The target is a Death-on-curing family protein from Herpetosiphonaceae.

Target sequence: MSEEVPLHYITLEEALHIRDAIAEAHGESFDVLRFQQLLSALATPFQSMFGEELFPTLCAKAGMLLAGLIRNHPFWDGNKRIAMAITARFLALNGYQLTVDAAEADQFTTALAMHRQDYETASSWLAQHSRPIGENRS

Starting minibinder sequence: SPRKELMEPDDDFGKDIDKMIEELKLDPKQSKKVFLKLSRKVLNNAGPVEEEELVEEARKDIKDPEQIKGMRELIRQLLKFYKRLKQQ

Structure prediction before any mutation:
């Protein structure tokens, strides 16, 4: 007798709002380059087969989300910053604050883009840099 | 809020694989377990995954030659499915 609380997910609308916030004050548009690849990156963390989730934990989903966004390169530009922001929002919606130095995040996402890191290492990395939001009292 | 984007038809692909498992007379429990493992490997791989690499991974769990032959057909569908996602 246990009901698991469903994890919140990032909608396409929220992903595009995050893109807009990052593109603010730039002279460049971060238009979608590969629309289906954006949708796939947002959906894959929740993929299941035979009634079983491929990425069953929050951090596994977050790692796949980050790796997918980076590797799928769905925007003309700004993909690393947008991917980090979407992943941070995903974790925040599910009760975790991601805090990582900008230079370290740039290095890690570059390594994902160059296939030197993968979704499993991303999951571990995100877990190391995430803390529960506001869980000091009830 | 449009939940439809996150409910893309990956379960439909799983149902198609279920039908193939039945038609090819493969062990359902073994085949699903191995297929899930291979799916994670394809999604986790940095570059393209070749059919023979996945067949060799399957051989770690499947010893019956007829079961491996059927699994190869499932592997071909897996690679076709994810190749389409990667190229768009």

All structures and binding outcomes here are predicted by computation rather than measured.

What happens when the starting binder's second helix takes the replacement serine 39 to leucine?

Prediction: The modelled interface improves, and this variant becomes the baseline. The starting design has no reliable placement on the target, whereas Leu39 settles against target Met49 and Leu54. A nonpolar side chain probably suits these greasy neighbours better than a small hydroxyl.

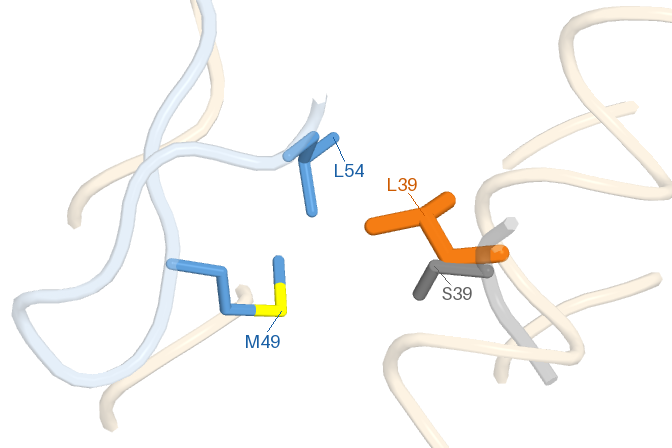
Serine 39 to leucine beside Met49 and Leu54, with the old side chain gray, the new one orange and target residues blue. The close-ups each come from a single predicted structure, whose polar contacts are dashed; some don't hold up in repeat predictions, and the text doesn't count them.

How does the binder fare with aspartate 10 to histidine in helix 1 and leucine 36 to phenylalanine in helix 2?

Prediction: It scores far below the baseline. Asp10 had grazed target Gln47 and Leu36 had rested on target Met49, Phe50 and Glu52, but the variant has no dependable pose. The phenyl ring may be too bulky here, though the histidine could also be responsible.

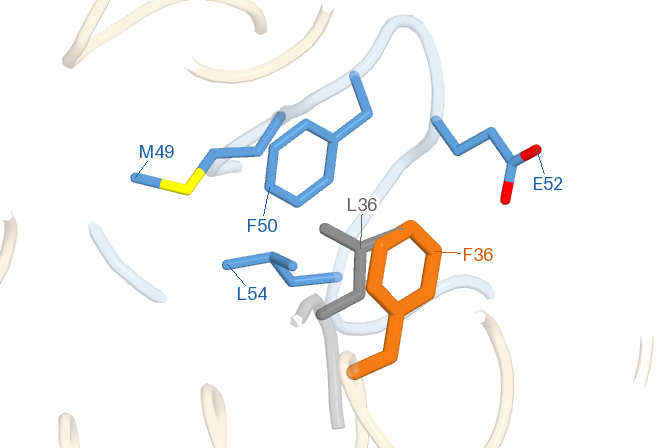
Leucine 36 to phenylalanine near target Met49, Phe50, Glu52 and Leu54.

What about leucine 36 to isoleucine, with leucine 85 to serine in helix 4?

Prediction: Computed binding is essentially unchanged, so the baseline stays. Ile36 keeps target Phe50 and Glu52 and trades Met49 for Leu54, suggesting that an aliphatic group of equal size is tolerated. Neither residue at binder position 85 makes lasting contact with the target.

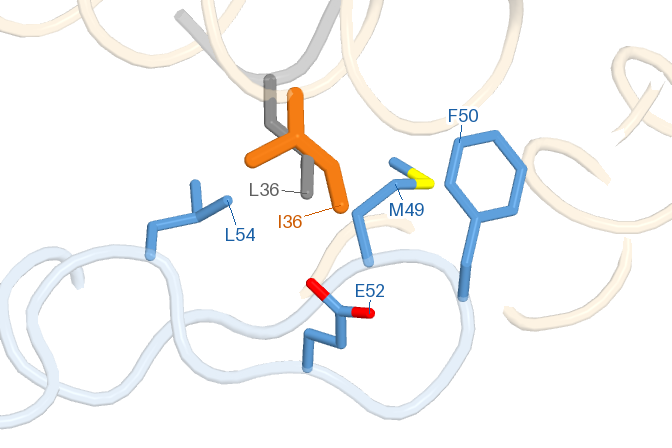
Leucine 36 to isoleucine near target Met49, Phe50, Glu52 and Leu54.

What follows from leucine 36 to valine and arginine 40 to glycine, both in helix 2?

Prediction: Predicted affinity falls, and neither is kept. Arg40 had lain against target Leu54 and Phe55 and hydrogen bonded to the Leu54 backbone; now the whole binder's placement is uncertain. Both replacements shorten contacting side chains, and glycine may also loosen the helix.

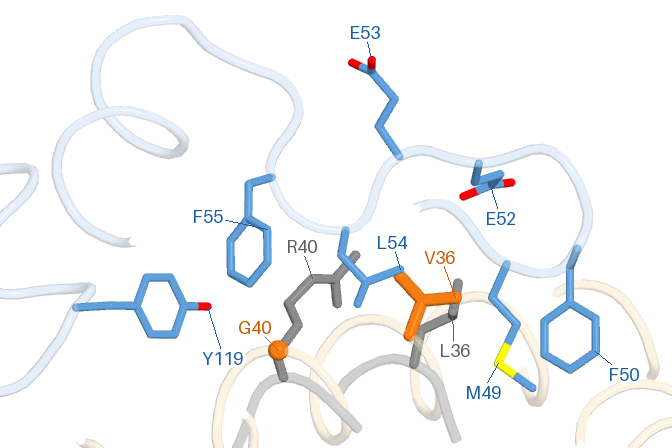
Leucine 36 to valine and arginine 40 to glycine, with target Met49, Phe50, Leu54 and Phe55.

What is the effect of asparagine 44 to phenylalanine in helix 2, with proline 48 to asparagine in the following loop?

Prediction: This variant is far superior by the score, and both replacements carry forward. Asn44 had hydrogen bonded to target Arg71 and touched Asp118 and Tyr119. Phe44 contacts all three and reaches target Met64 and Ala67, apparently filling a largely nonpolar pocket. Binder Pro2 also gains target Ala43. Position 48 has no stable contact either way, so the ring is the likelier cause, though it is not tested alone.

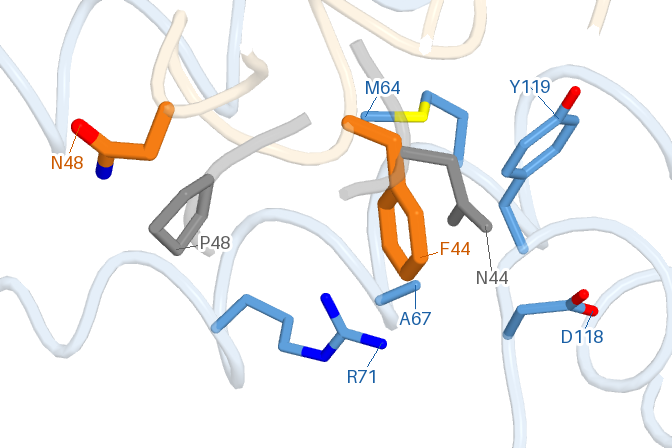
Asparagine 44 to phenylalanine and proline 48 to asparagine, with target Met64, Ala67, Arg71, Asp118 and Tyr119.

How does the design respond to aspartate 10 to asparagine and aspartate 11 to lysine in helix 1?

Prediction: Computed binding goes up, giving a new baseline. Both aspartates had only brushed the target loop around Ser48. Asn10 now rests on target Gln47 and hydrogen bonds to it, while Lys11 has no regular partner. Binder Phe44 adds target Leu112 and Ala122, plus a backbone hydrogen bond to Arg71. A neutral residue may fit better at position 10, but the two effects cannot be separated.

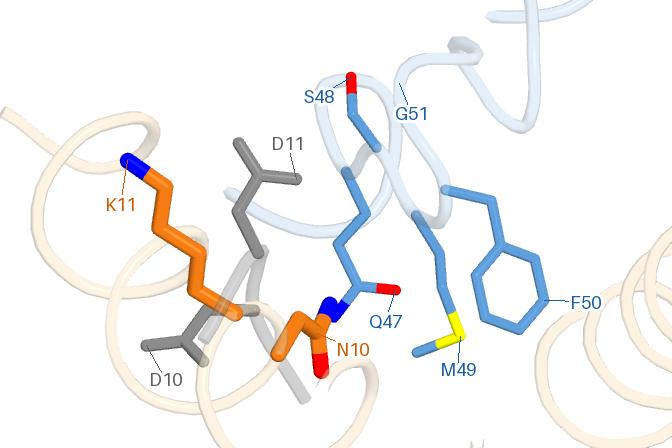
Aspartate 10 to asparagine and aspartate 11 to lysine, by target Gln47, Ser48 and Met49.

What comes of leucine 6 to phenylalanine in helix 1 and leucine 43 to serine in helix 2?

Prediction: The modelled interface deteriorates, and the baseline holds. Phe6 extends the contact with target Ala43 to Leu39 and Leu42, but Ser43 only skims target Thr44, where leucine had packed. Binder Phe44 loses target Leu112, and binder Asn45 its hydrogen bond to Arg71. Losses along helix 2 plausibly outweigh the new contacts.

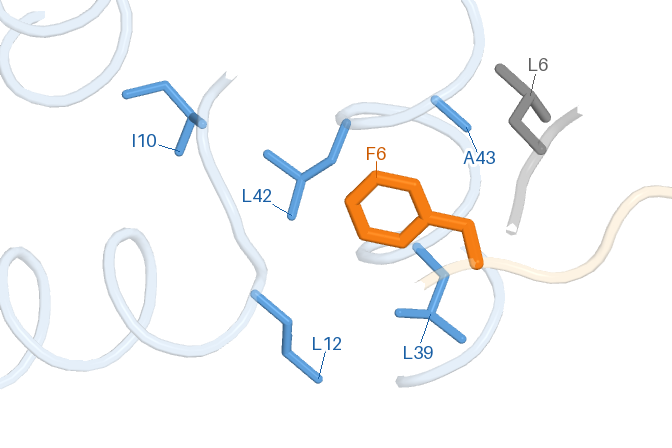
Leucine 6 to phenylalanine near target Leu39, Leu42 and Ala43, with the old binder laid onto the new pose.

Where do phenylalanine 35 to tyrosine and arginine 40 to leucine, both in helix 2, leave the design?

Prediction: It scores far below the baseline. No trustworthy pose remains, whereas Phe35 had covered target Met49 and Phe50, and Arg40 target Leu54, Phe55 and Tyr119. Either a hydroxyl in a nonpolar patch or the loss of arginine's long, polar reach could be at fault.

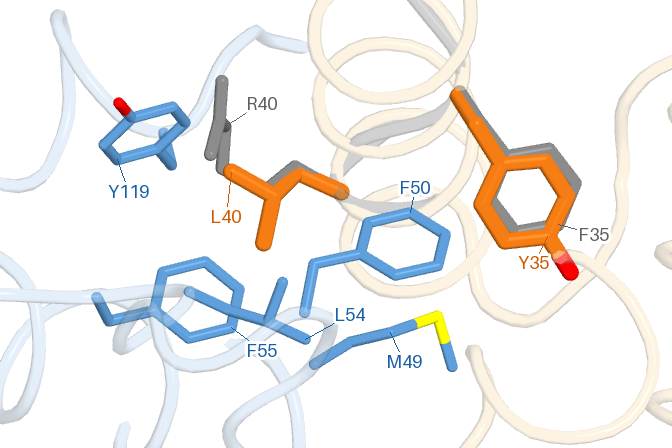
Arginine 40 to leucine and phenylalanine 35 to tyrosine, laid onto the earlier pose beside target Met49, Phe50, Leu54, Phe55 and Tyr119.

What do lysine 32 to tyrosine in helix 2 and lysine 86 to glutamine in helix 4 do?

Prediction: Predicted affinity falls sharply, and both are dropped. Tyr32 touches target Phe50 as lysine did, and Gln86 turns a faint contact with target Gln37 into a hydrogen bond. Binder Phe44 loses target Leu112, but the contacts hardly explain so large a fall.

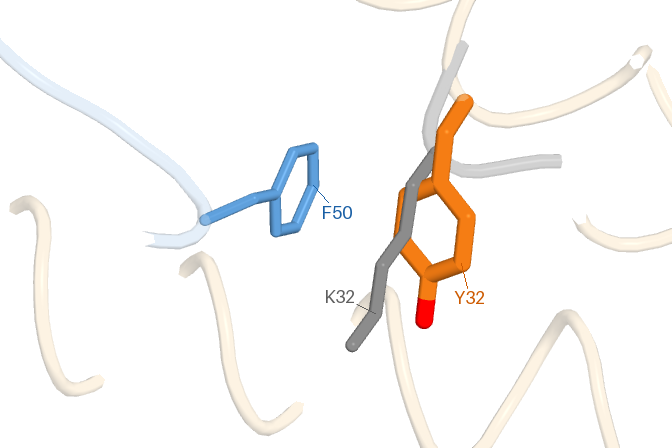
Lysine 32 to tyrosine beside target Phe50.

What if lysine 32 to tyrosine comes with phenylalanine 44 to threonine?

Prediction: The variant is far inferior to the baseline by the score. It has no reliable placement, where Lys32 had met target Phe50 and Phe44 had occupied the target pocket around Met64, Ala67 and Tyr119. Threonine is probably too small for that space, although Tyr32 may share the blame.

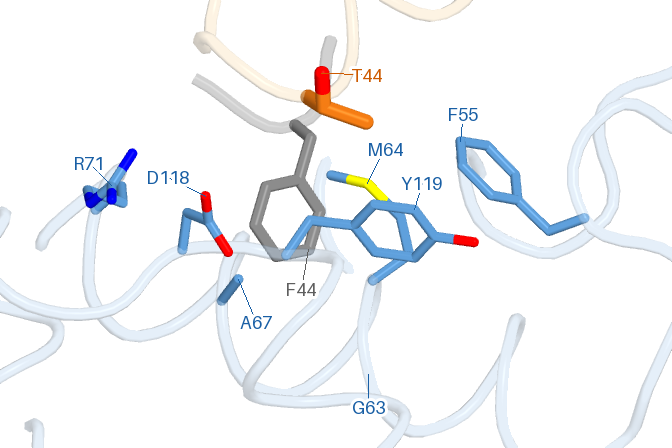
Phenylalanine 44 to threonine among target Met64, Ala67, Arg71 and Tyr119.

How does phenylalanine 44 to aspartate perform alone?

Prediction: Computed binding goes down steeply, so Phe44 stays. Asp44 forms a salt bridge with target Arg71 and a hydrogen bond to the Tyr119 backbone, but abandons Met64, Ala67, Leu112 and Ala122 and sits near the like charge of Asp118. Binder Asn45 also loses its bond to Arg71. This single replacement shows that the position matters, and suggests that polar bonds cannot make up for the ring's packing.

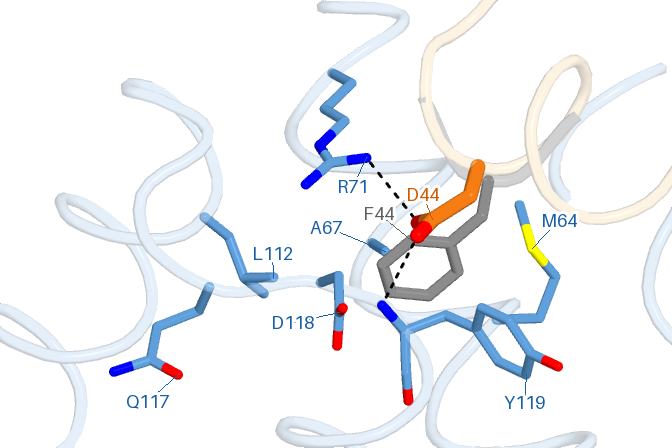
Phenylalanine 44 to aspartate among target Met64, Arg71, Asp118 and Tyr119.

And phenylalanine 44 to aspartate together with lysine 86 to glutamate?

Prediction: This too scores far below the baseline. Asp44 again exchanges pocket packing for polar bonds, and Glu86 gives up lysine's light touch on target Gln37. New contacts from binder Arg3 to target Tyr9 and binder Leu43 to target Phe55 do not compensate.

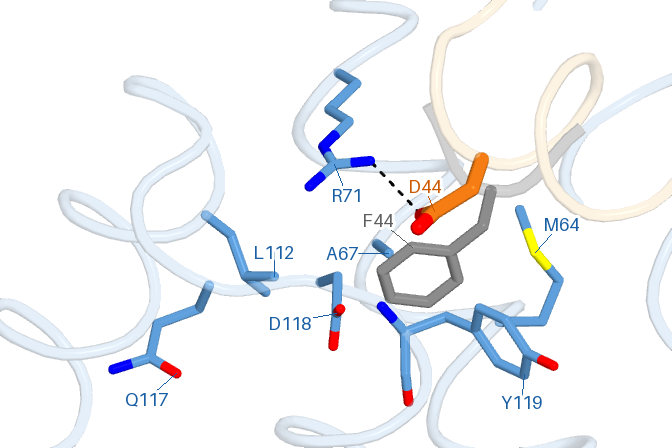
Phenylalanine 44 to aspartate with target Ala67, Arg71, Leu112 and Asp118.

What results from lysine 32 to glutamate and leucine 43 to alanine?

Prediction: The modelled interface deteriorates greatly, and neither is retained. Glu32 still meets target Phe50, but Ala43 scarcely reaches target Thr44, and binder Phe44 loses target Leu112 and Ala122. As the serine variant also suggests, Leu43 may help seat the neighbouring ring, though the charge reversal at 32 could contribute.

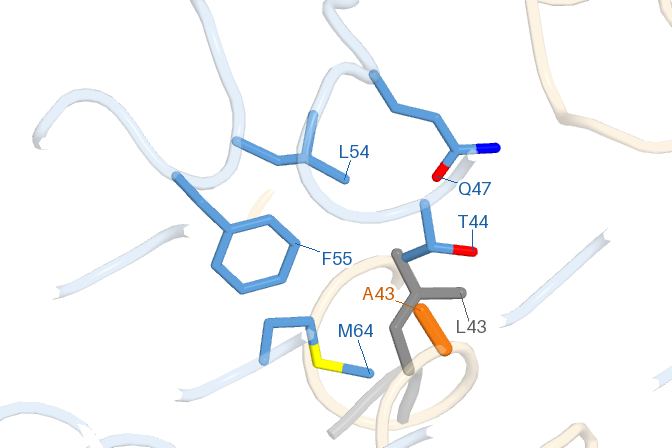
Leucine 43 to alanine near target Thr44, Phe55 and Met64.

How do isoleucine 17 to leucine in helix 1 and glutamate 53 to alanine in helix 3 compare with the baseline?

Prediction: The pair is inferior by the score and is set aside. Leu17 preserves the contact with target Phe50, whereas Ala53 forfeits a salt bridge to target Arg116. The lost charge pair is one possible cause, and altered branching at 17 another.

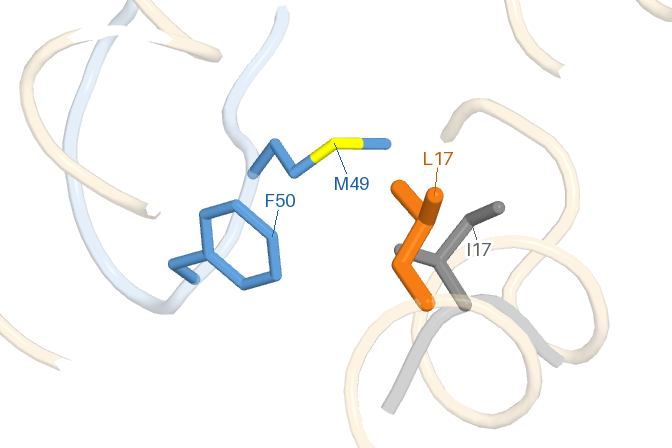
Isoleucine 17 to leucine beside target Met49 and Phe50.

What happens with phenylalanine 44 to aspartate plus alanine 46 to glycine in the adjoining loop?

Prediction: Predicted affinity falls far below that of the baseline. Asp44 again leaves the nonpolar pocket unfilled, and Gly46 loses alanine's faint contacts with target Arg71 and Asn72. Hydrogen bonds from binder Asn10 to target Gln47 and binder Asn45 to target Arg71 also vanish. Aspartate alone already causes a large drop, so glycine's part is unclear.

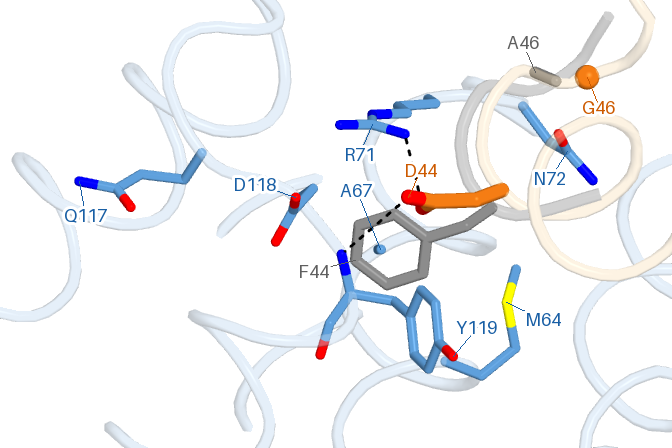
Phenylalanine 44 to aspartate and alanine 46 to glycine, with target Met64, Arg71, Asn72 and Asp118.

What do methionine 7 to glutamine and asparagine 10 to isoleucine, both in helix 1, bring?

Prediction: Predicted affinity rises, and the baseline takes both. Met7 had no consistent partner, while Gln7 hydrogen bonds through its backbone to target Gln47. Ile10 gives up asparagine's hydrogen bond but lies against both Gln47 and Met49 of the target. Nonpolar packing may serve well there, though either replacement could supply the gain.

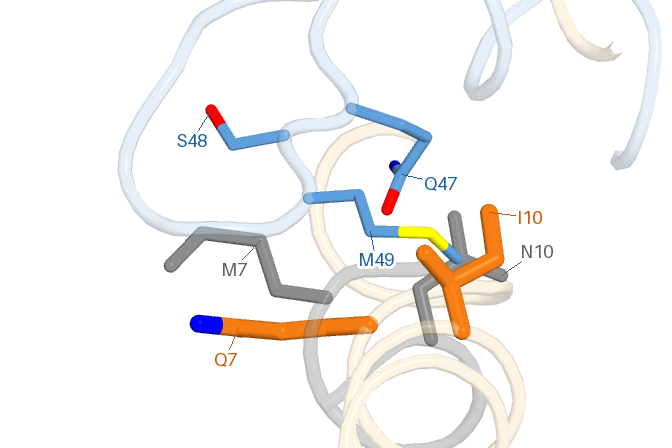
Asparagine 10 to isoleucine and methionine 7 to glutamine, by target Gln47, Ser48 and Met49.

What is the outcome of glutamate 53 to tryptophan with lysine 86 to histidine?

Prediction: The variant scores about level with the baseline and is not adopted. Trp53 leans on target Arg116, whose salt bridge passes to binder Glu50. His86 keeps a backbone hydrogen bond to target Gln37, packs against it and hydrogen bonds to Ser40, while binder Ile10 loses target Met49. Gains and losses seem to cancel.

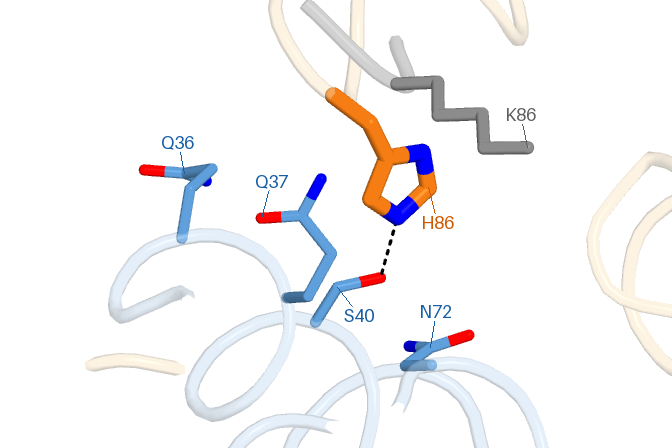
Lysine 86 to histidine near target Gln37 and Ser40.

How does arginine 40 to methionine fare by itself?

Prediction: Computed binding goes down markedly, so Arg40 remains. Met40 still contacts target Leu54, Phe55 and Tyr119, but its side chain cannot donate the hydrogen bond to the Leu54 backbone. Binder Lys41 loses its salt bridge to target Asp118, and binder Phe44 loses Leu112 and Gln117. Arginine's polar tip probably helps hold helix 2 in place, consistent with the glycine and leucine variants.

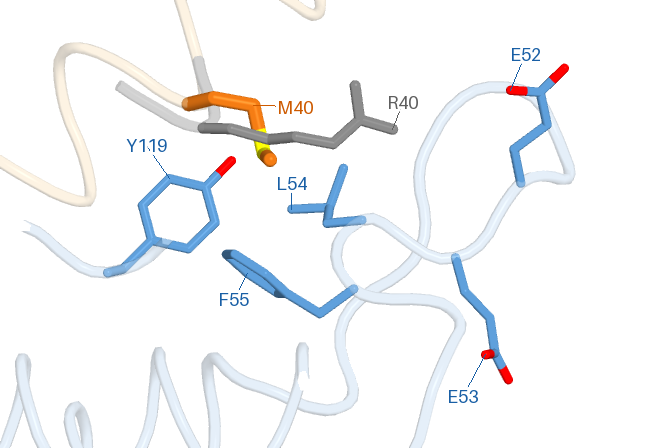
Arginine 40 to methionine beside target Leu54, Phe55 and Tyr119.

What follows from lysine 11 to aspartate and aspartate 18 to glutamate in helix 1?

Prediction: This variant scores above the baseline, and both replacements are kept. Asp11, the starting residue, grazes target Ser48 where lysine had no steady contact, and Glu18 meets target Phe50 as aspartate did. Binder Gln7 gains packing against target Gln47 and Ser48 and a hydrogen bond to the Ser48 backbone, while binder Phe13 loses Met49. The benefit may be indirect, through a small shift of helix 1.

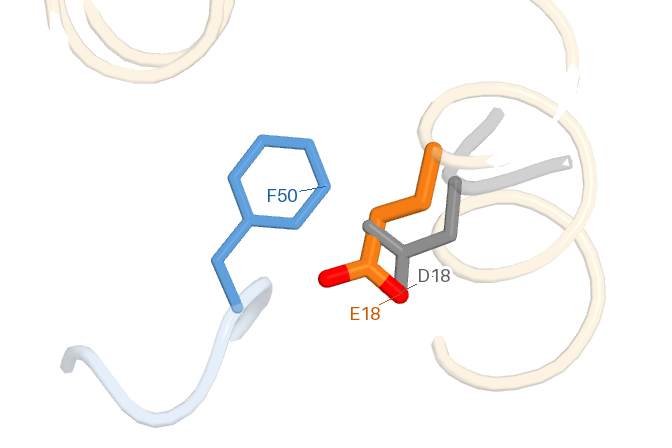
Aspartate 18 to glutamate beside target Phe50.

That variant is the best overall, scoring far above the start with a confidently modelled interface. It differs from the start by Gln7, Ile10, Glu18, Leu39, Phe44 and Asn48.

Final sequence: SPRKELQEPIDDFGKDIEKMIEELKLDPKQSKKVFLKLLRKVLFNAGNVEEEELVEEARKDIKDPEQIKGMRELIRQLLKFYKRLKQQ

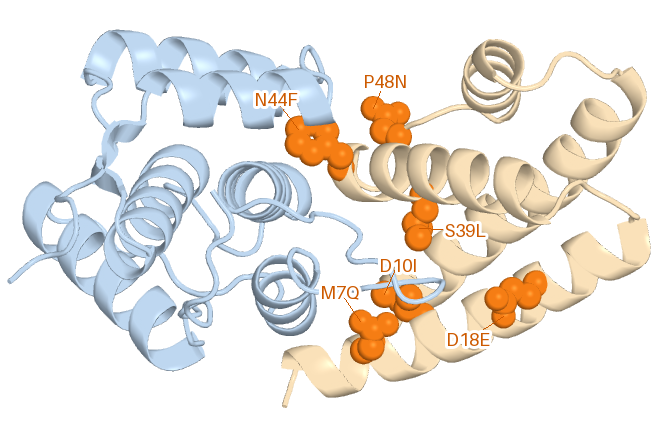
The final complex, with the target pale blue, the binder pale orange and side chains that differ from the start as orange spheres.

The predictions favor a binder anchored by helix 2, with phenylalanine at 44 in the target pocket lined by Met64, Ala67, Leu112 and Tyr119, and arginine at 40 bonding to the target's Leu54 backbone. They favor nonpolar side chains at binder positions 35, 36, 39 and 43, covering target Met49, Phe50, Leu54, Phe55 and Thr44, with binder Lys41 and Asn45 pairing with target Asp118 and Arg71. In helix 1, Gln7 and Ile10 together suit the target loop from Gln47 to Met49.

The clearest things to avoid are aspartate at 44 and methionine at 40. Paired replacements also argue, less conclusively, against threonine at 44, glycine or leucine at 40, small residues at 43, phenylalanine or valine at 36, tyrosine at 35, and tyrosine or glutamate in place of Lys32.